Client: The target is a tail fibers protein, or possibly one domain of it: MKTRYIVKVVGEHSQVNTTDVTALAFEVVSGIVIFHNGDIKAPEFAVDSSLFISATKVTVVANSSK

The starting binder is a nanobody: EVQLVESGGGVVQPGGSLRLSCAASGFTSGILYEYWYRQAAGIERELIASIRFLGELSYVDSVKGRFTISRDNSENTMYLQMNSLRAEDTGLYYCATLARQGLFYRTVWGQGTLVTVSS

Modelled complex:
Amino acid sequence: MKTRYIVKVVGEHSQVNTTDVTALAFEVVSGIVIFHNGDIKAPEFAVDSSLFISATKVTVVANSSK
Amino acid sequence: EVQLVESGGGVVQPGGSLRLSCAASGFTSGILYEYWYRQAAGIERELIASIRFLGELSYVDSVKGRFTISRDNSENTMYLQMNSLRAEDTGLYYCATLARQGLFYRTVWGQGTLVTVSS
């Protein structure tokens, strides 16, 4: 089941840019923060790790399990 | 933005070969990863081959040794050479890229090309 993440990154003028990503998980691979839906080799969304601030999991229930 | 067009699909007998092409146009310097997916009727689309950082190639076990992904940078075209085709390889074949759109990379999809393996 996919999870909604709130992703924050640093834009070029030190601006914080925010977007939503729906994915199963995210990982850092070779300097890239990769969001995937079960296959890390085929991510559907990514951002340079040097720009990455946070990815916050949005849950509707307080007791979410991994 | 990047646009992708697949070609090369068709009808082939078991044991035969096909070569699929995926021509990329637009802002191709922003392409990070390149993929081939396939989708059989009634099944979710599956990743079968990829080109990642610095040309790292990856294949699912079911196509290893039979399929080869490659890229011609001068023509911005990716290929999938499919050999020793089997009936279970029948399906729609999509190329896709993880391509830069502003601060982020997102997947861009082609429209698909049909491969039918039947006797």

Where do they meet?

Consultant: Mostly along target strand Glu44 to Val47 and the loop before it, numbering each chain sequentially. The binder's CDR3 loop pairs with that strand through backbone hydrogen bonds and covers a largely hydrophobic patch around target Val9 and Phe45. CDR1 and CDR2 meet target Lys41 to Pro43 and the stretch around Ile32. Structures and outcomes alike are computed rather than measured, with each substitution's effect inferred from how a structure prediction model scores the interface.

Client: With the starting sequence as the working design, what does T107F do in CDR3?

Consultant: The predicted effect is negative. Binder Thr107 hydrogen-bonds to the backbone of target Glu44, whereas the phenylalanine candidate cannot be placed reliably. A large ring may not fit so close to the paired backbones.

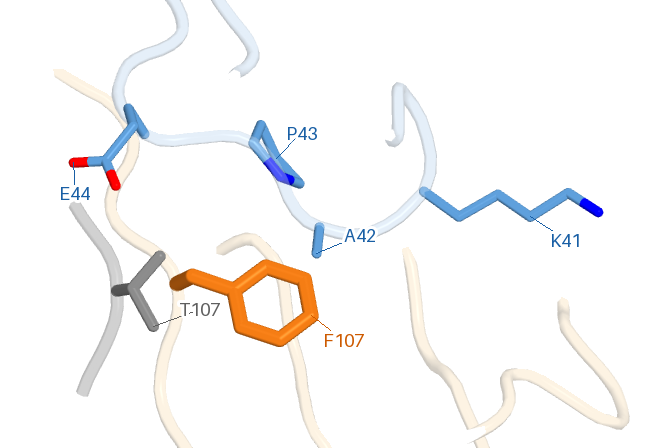
T107F beside target Pro43 and Glu44, with the old side chain gray, the new one orange and target residues blue. Here and below, any dashes link polar atoms that lie close in one sampled model; some don't hold up in repeat predictions, and the text doesn't count them.

Client: And Y105I, in the same loop?

Consultant: It is inferior by the score. Binder Tyr105 rests against target Ala46 and pairs with its backbone. Isoleucine leaves the binding geometry uncertain. It has the same backbone groups, so the tyrosine side chain probably contributes something of its own.

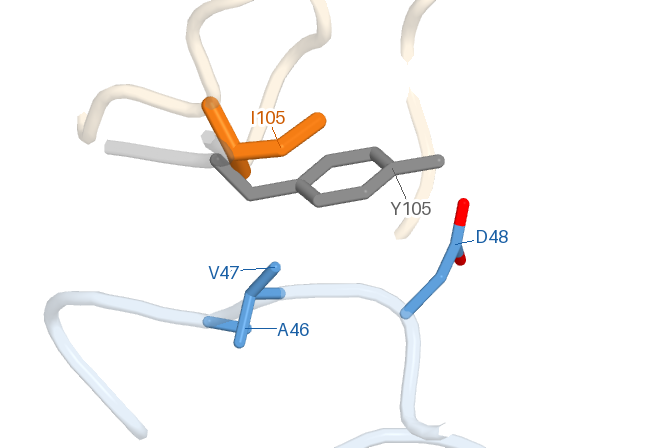
Y105I laid onto the earlier pose, near target Ala46, Val47 and Asp48.

Client: What about shortening a CDR3 side chain with L98V?

Consultant: The modelled interface deteriorates. Binder Leu98 lies across target Pro43, Glu44 and Phe45, where the loop becomes a strand. No dependable arrangement emerges with valine, which may be too short to span them.

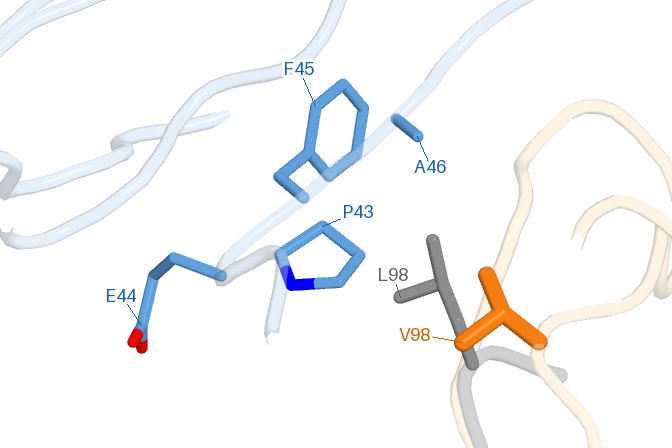
L98V beside target Pro43 through Ala46.

Client: How does R106V fare?

Consultant: It is a predicted loss. Binder Arg106 leans on target Phe45, and with valine the docking is unresolved. Arginine's long chain and flat end can lie against an aromatic ring, which valine may be unable to imitate.

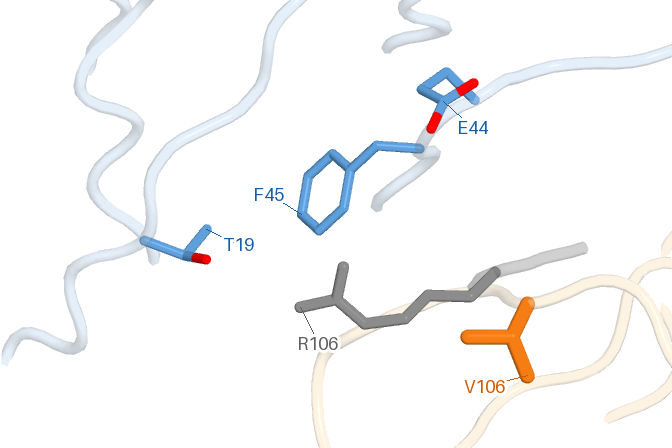
R106V near target Thr19, Glu44 and Phe45.

Client: What happens with L103H?

Consultant: It is expected to reduce affinity. Binder Leu103, in CDR3, touches target Val9, Gly11 and Asn17. The candidate has no trustworthy placement, perhaps because a polar ring suits the surface beside Val9 less well than leucine does.

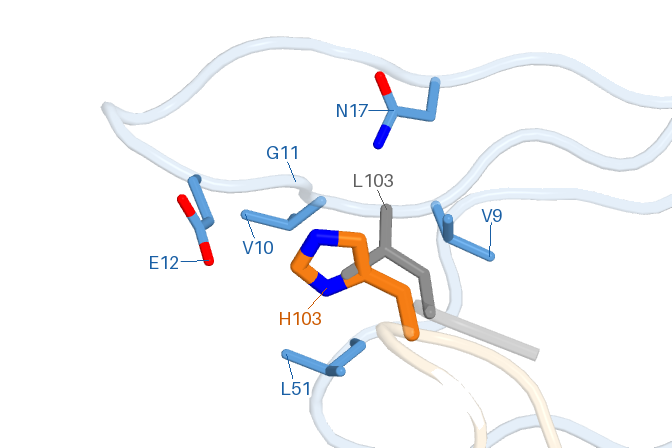
L103H among target Val9, Gly11, Asn17 and Leu51.

Client: And next door, F104V?

Consultant: The predicted effect is negative. Binder Phe104 covers target Val9, Thr19, Phe45 and Val47, bridging several strands. Valine probably leaves much of that patch uncovered, though its complex is too uncertain to show this.

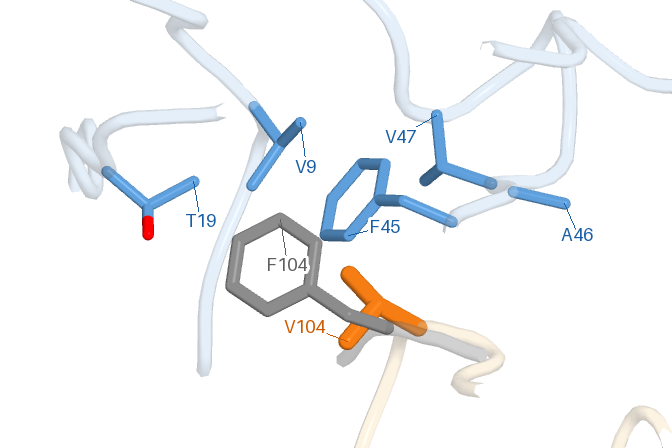
F104V facing target Val9, Thr19, Phe45 and Val47.

Client: What does L98I do?

Consultant: This candidate is inferior by the score. Leucine's contacts with target Pro43 to Phe45 give way to an ill-defined complex. Isoleucine matches leucine in size and hydrophobicity but branches nearer the backbone, so shape appears to matter.

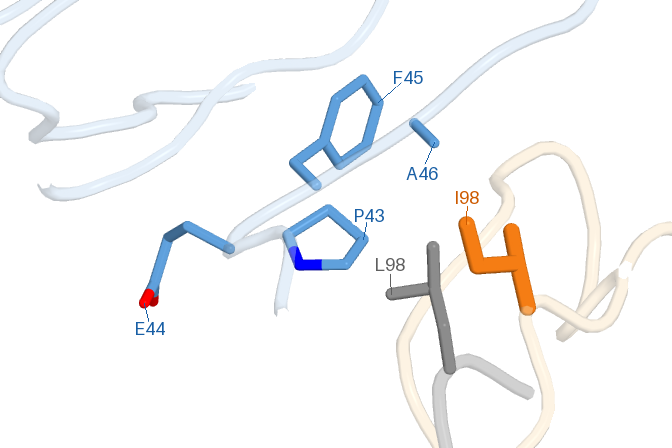
L98I next to target Pro43, Glu44 and Phe45.

Client: And L98N?

Consultant: That is a predicted loss, and the starting sequence remains the working design. Asparagine branches where leucine does, yet yields no convincing fit. Its polar amide is presumably a poor replacement against target Pro43 and Phe45.

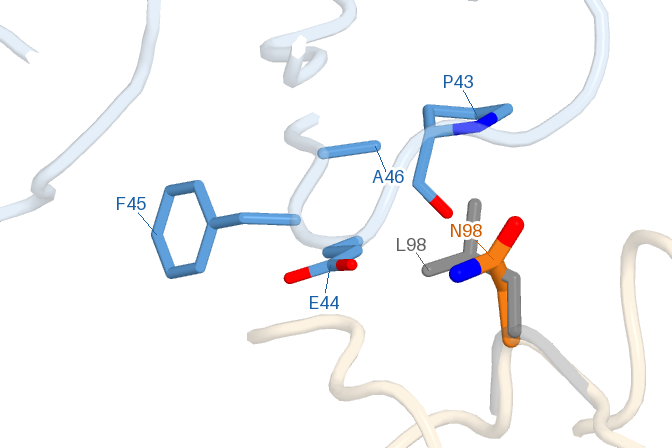
L98N overlaid on the earlier pose, with target Pro43 through Ala46.

Client: Moving to CDR2, what about F53L?

Consultant: The modelled interface improves, and F53L enters the working design. Binder Phe53 touches target Ser30, while leucine meets Val29, plausibly a better hydrophobic partner. Elsewhere, binder Tyr105 gains contact with target Val47 and a hydrogen bond to Asp48, while binder Thr107 loses a hydrogen bond to the target's Glu44 backbone. Part of the benefit may therefore come from a wider adjustment.

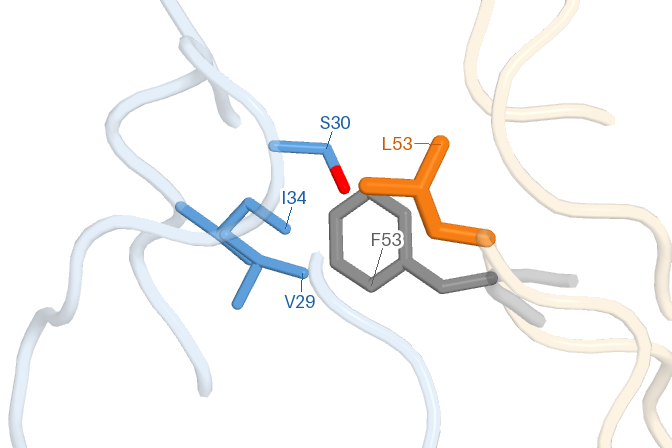
F53L near target Val29, Ser30 and Ile34, with the old binder laid onto the new pose.

Client: On that background, how does Y105M do?

Consultant: It is a large predicted loss. Binder Tyr105 now engages target Ala46, Val47 and Asp48, and with methionine the model finds no firm binding mode. A flexible chain lacking both ring and hydroxyl seems unable to serve this partly hydrophobic, partly acidic stretch.

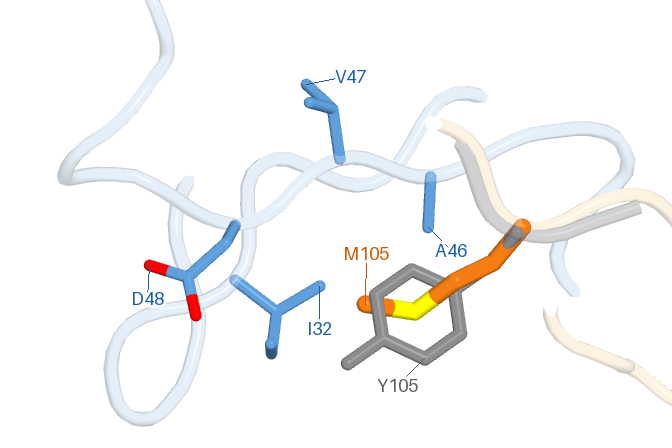
Y105M beside target Ile32, Ala46, Val47 and Asp48.

Client: What about T107V?

Consultant: The predicted effect is positive, so T107V joins F53L in the working design. By this stage binder Thr107 only grazes target Pro43 and Glu44, whereas valine settles against Glu44. Swapping a hydroxyl for a methyl may improve packing without the bulk of phenylalanine, though that earlier candidate has a different background.

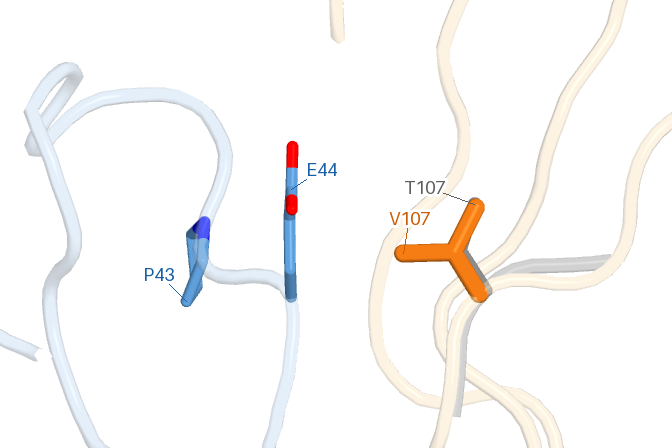
T107V alongside target Pro43 and Glu44.

Client: And Y59Q, in CDR2?

Consultant: The score is essentially unchanged, and the working design keeps tyrosine. Binder Tyr59 merely brushes target Lys41, and glutamine makes no consistent contact, so this position looks peripheral.

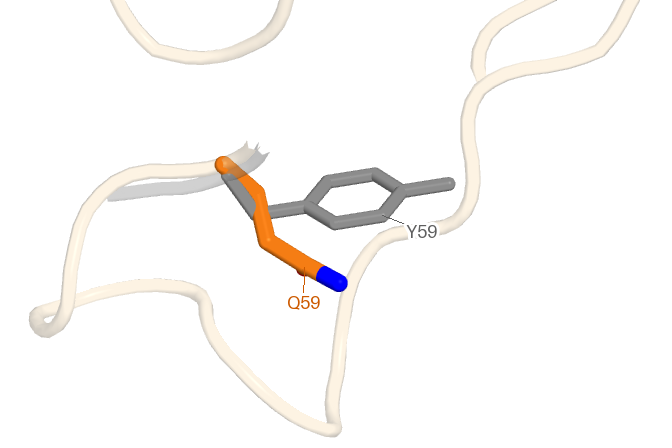
Y59Q, with no target residue close enough to draw.

Client: What does R52T do in that loop?

Consultant: It is expected to enhance affinity, and is carried forward with F53L and T107V. Binder Arg52 hardly meets target Lys41, but threonine sits against it. That lysine also gains contact with binder Tyr33, a hydrogen bond from binder Ser50 to its backbone, and a salt bridge with binder Glu56. Removing a long, positively charged neighbour probably lets it settle in. This apparently outweighs the packing lost between binder Tyr33 and target Ile34, and between binder Tyr105 and target Ile32 and Asp48.

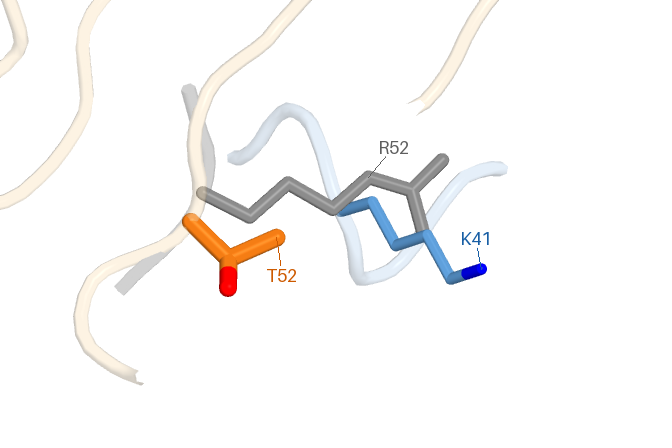
R52T next to target Lys41.

Client: From there, how does Y105V fare?

Consultant: The modelled interface deteriorates sharply. Tyrosine's contacts along target Ala46 to Asp48 are replaced by no clear arrangement. Isoleucine, methionine and valine all fall short here, suggesting that hydrophobicity alone is insufficient. None separates the value of the ring from that of the hydroxyl.

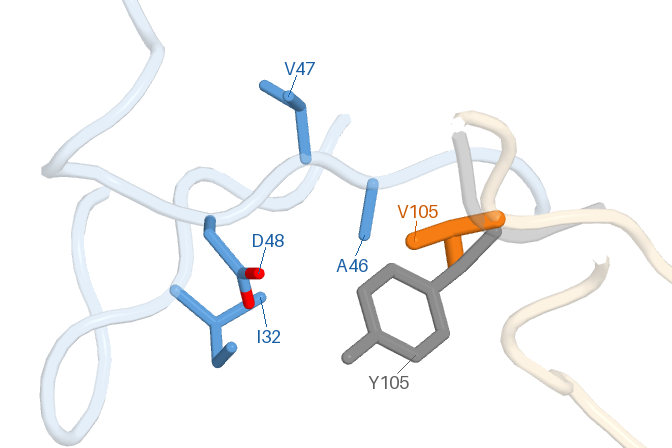
Y105V superimposed on the earlier pose, near target Ile32 and Ala46 through Asp48.

Client: What about L103H on the current working design?

Consultant: It is far inferior by the score. Binder Leu103 still contacts target Val9, Gly11 and Asn17, and histidine again leaves the binder's position in doubt. The preference for leucine thus holds in both backgrounds.

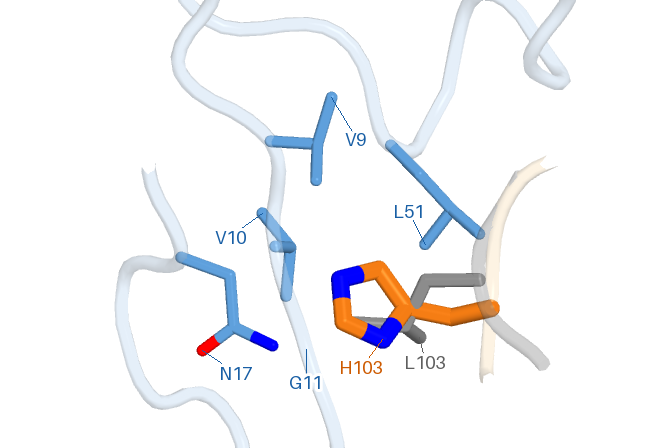
L103H near target Val9, Val10, Gly11 and Asn17.

Client: And F104T?

Consultant: The predicted effect is strongly negative. The ring spanning target Val9, Thr19, Phe45 and Val47 is gone, and no credible complex results. Threonine and valine differ in polarity but are both small, so lost coverage is the likely shared cause.

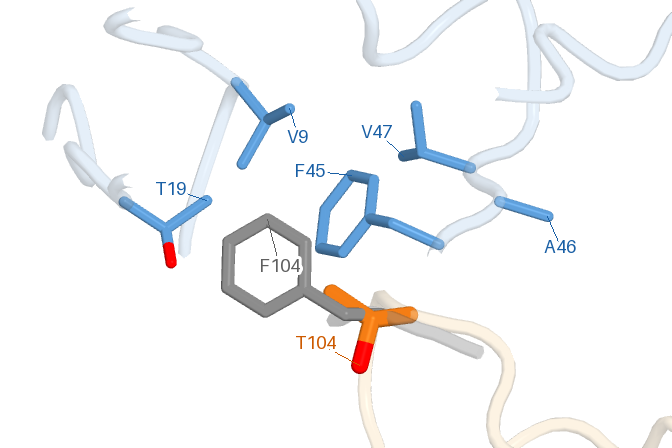
F104T opposite target Val9, Thr19, Phe45 and Val47.

Client: In CDR1, what happens with Y33R?

Consultant: A large predicted loss follows. Binder Tyr33 lies against target Lys41 and Pro43. Arginine keeps the Pro43 contact and hydrogen-bonds to the backbones of target Ile40 and Lys41, while binder Val107 gains a backbone bond with target Glu44. However, binder Ser50 and Thr52 lose their hold on Lys41, and binder Leu53 leaves target Val29. A positive charge beside the lysine may unsettle CDR2 by more than the new bonds repay.

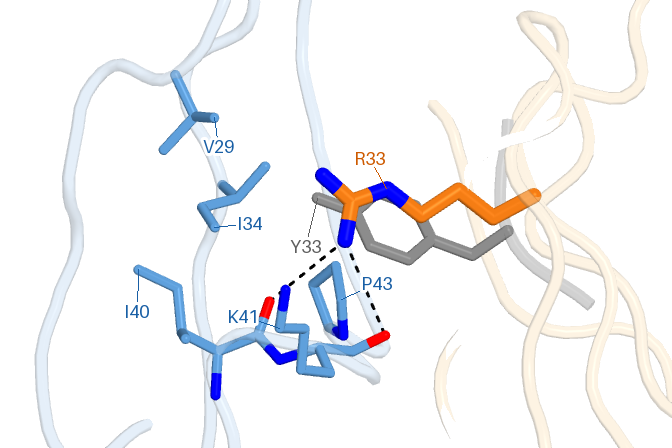
Y33R among target Val29, Ile40, Lys41 and Pro43.

Client: And Y33I?

Consultant: It is expected to reduce affinity. Isoleucine retains target Pro43 but loses Lys41. Binder Ser50 and Ser58 also lose contacts with that lysine, and binder framework residue Leu47 parts from target Ala42. Both replacements suggest that tyrosine's broad ring helps position the target loop for neighbouring binder residues.

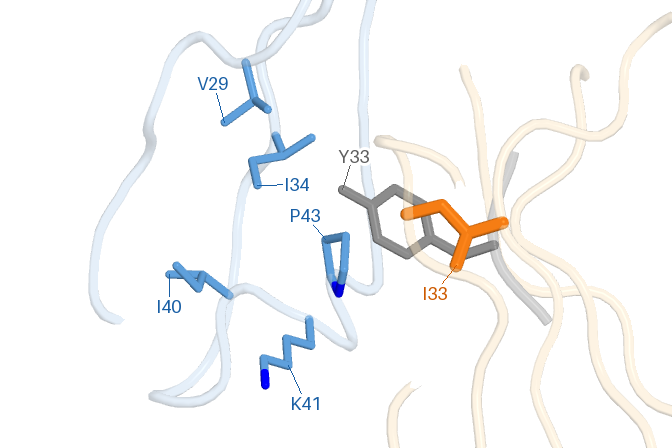
Y33I near target Ile34, Lys41 and Pro43.

Client: What does L98F do?

Consultant: The modelled interface deteriorates greatly. Phenylalanine keeps leucine's contacts with target Pro43 to Phe45 and adds Ala46. But binder Tyr35 shifts its hydrogen bond from the backbone of target Pro43 to that of Lys41, and both it and binder Leu47 lose target Ala42. The larger ring may gain local contact by displacing the adjacent loop.

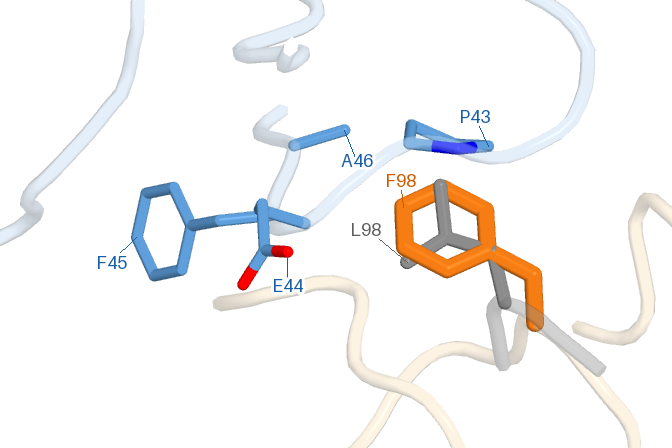
L98F against target Pro43 through Ala46.

Client: Which design comes out best overall?

Consultant: F53L+T107V+R52T is far superior to the start by the score, although its predicted interface is only moderately confident. Its sequence is: EVQLVESGGGVVQPGGSLRLSCAASGFTSGILYEYWYRQAAGIERELIASITLLGELSYVDSVKGRFTISRDNSENTMYLQMNSLRAEDTGLYYCATLARQGLFYRVVWGQGTLVTVSS

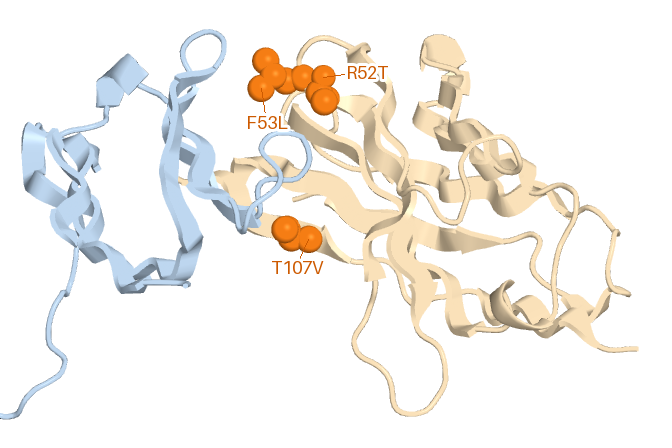
The final complex, with the target pale blue, the binder pale orange and the side chains of F53L+T107V+R52T as orange spheres.

Client: So what does this target want from a binder?

Consultant: The predictions favor a CDR3 fitted closely to the target's strands. On the binder, that means hydrophobic Leu103 and aromatic Phe104 over the patch around target Val9, Tyr105 pairing with target Ala46 and reaching Asp48, and long Arg106 against target Phe45. Binder position 98 favors leucine over shorter, differently branched, polar or aromatic alternatives, and position 107 favors compact valine.

They also favor room around target Lys41, with binder Tyr33 alongside, small uncharged Thr52 nearby, Ser50 bonding to its backbone and Glu56 supplying the opposite charge. Binder Tyr35 and Leu47 hold the adjoining part of that loop, while aliphatic Leu53 meets target Val29.

They disfavor replacing the binder's rings at 33, 104 and 105, adding bulk at 98 or 107, and placing arginine beside target Lys41. Extra contacts at one position can still bring a predicted loss when neighbouring positions give up theirs.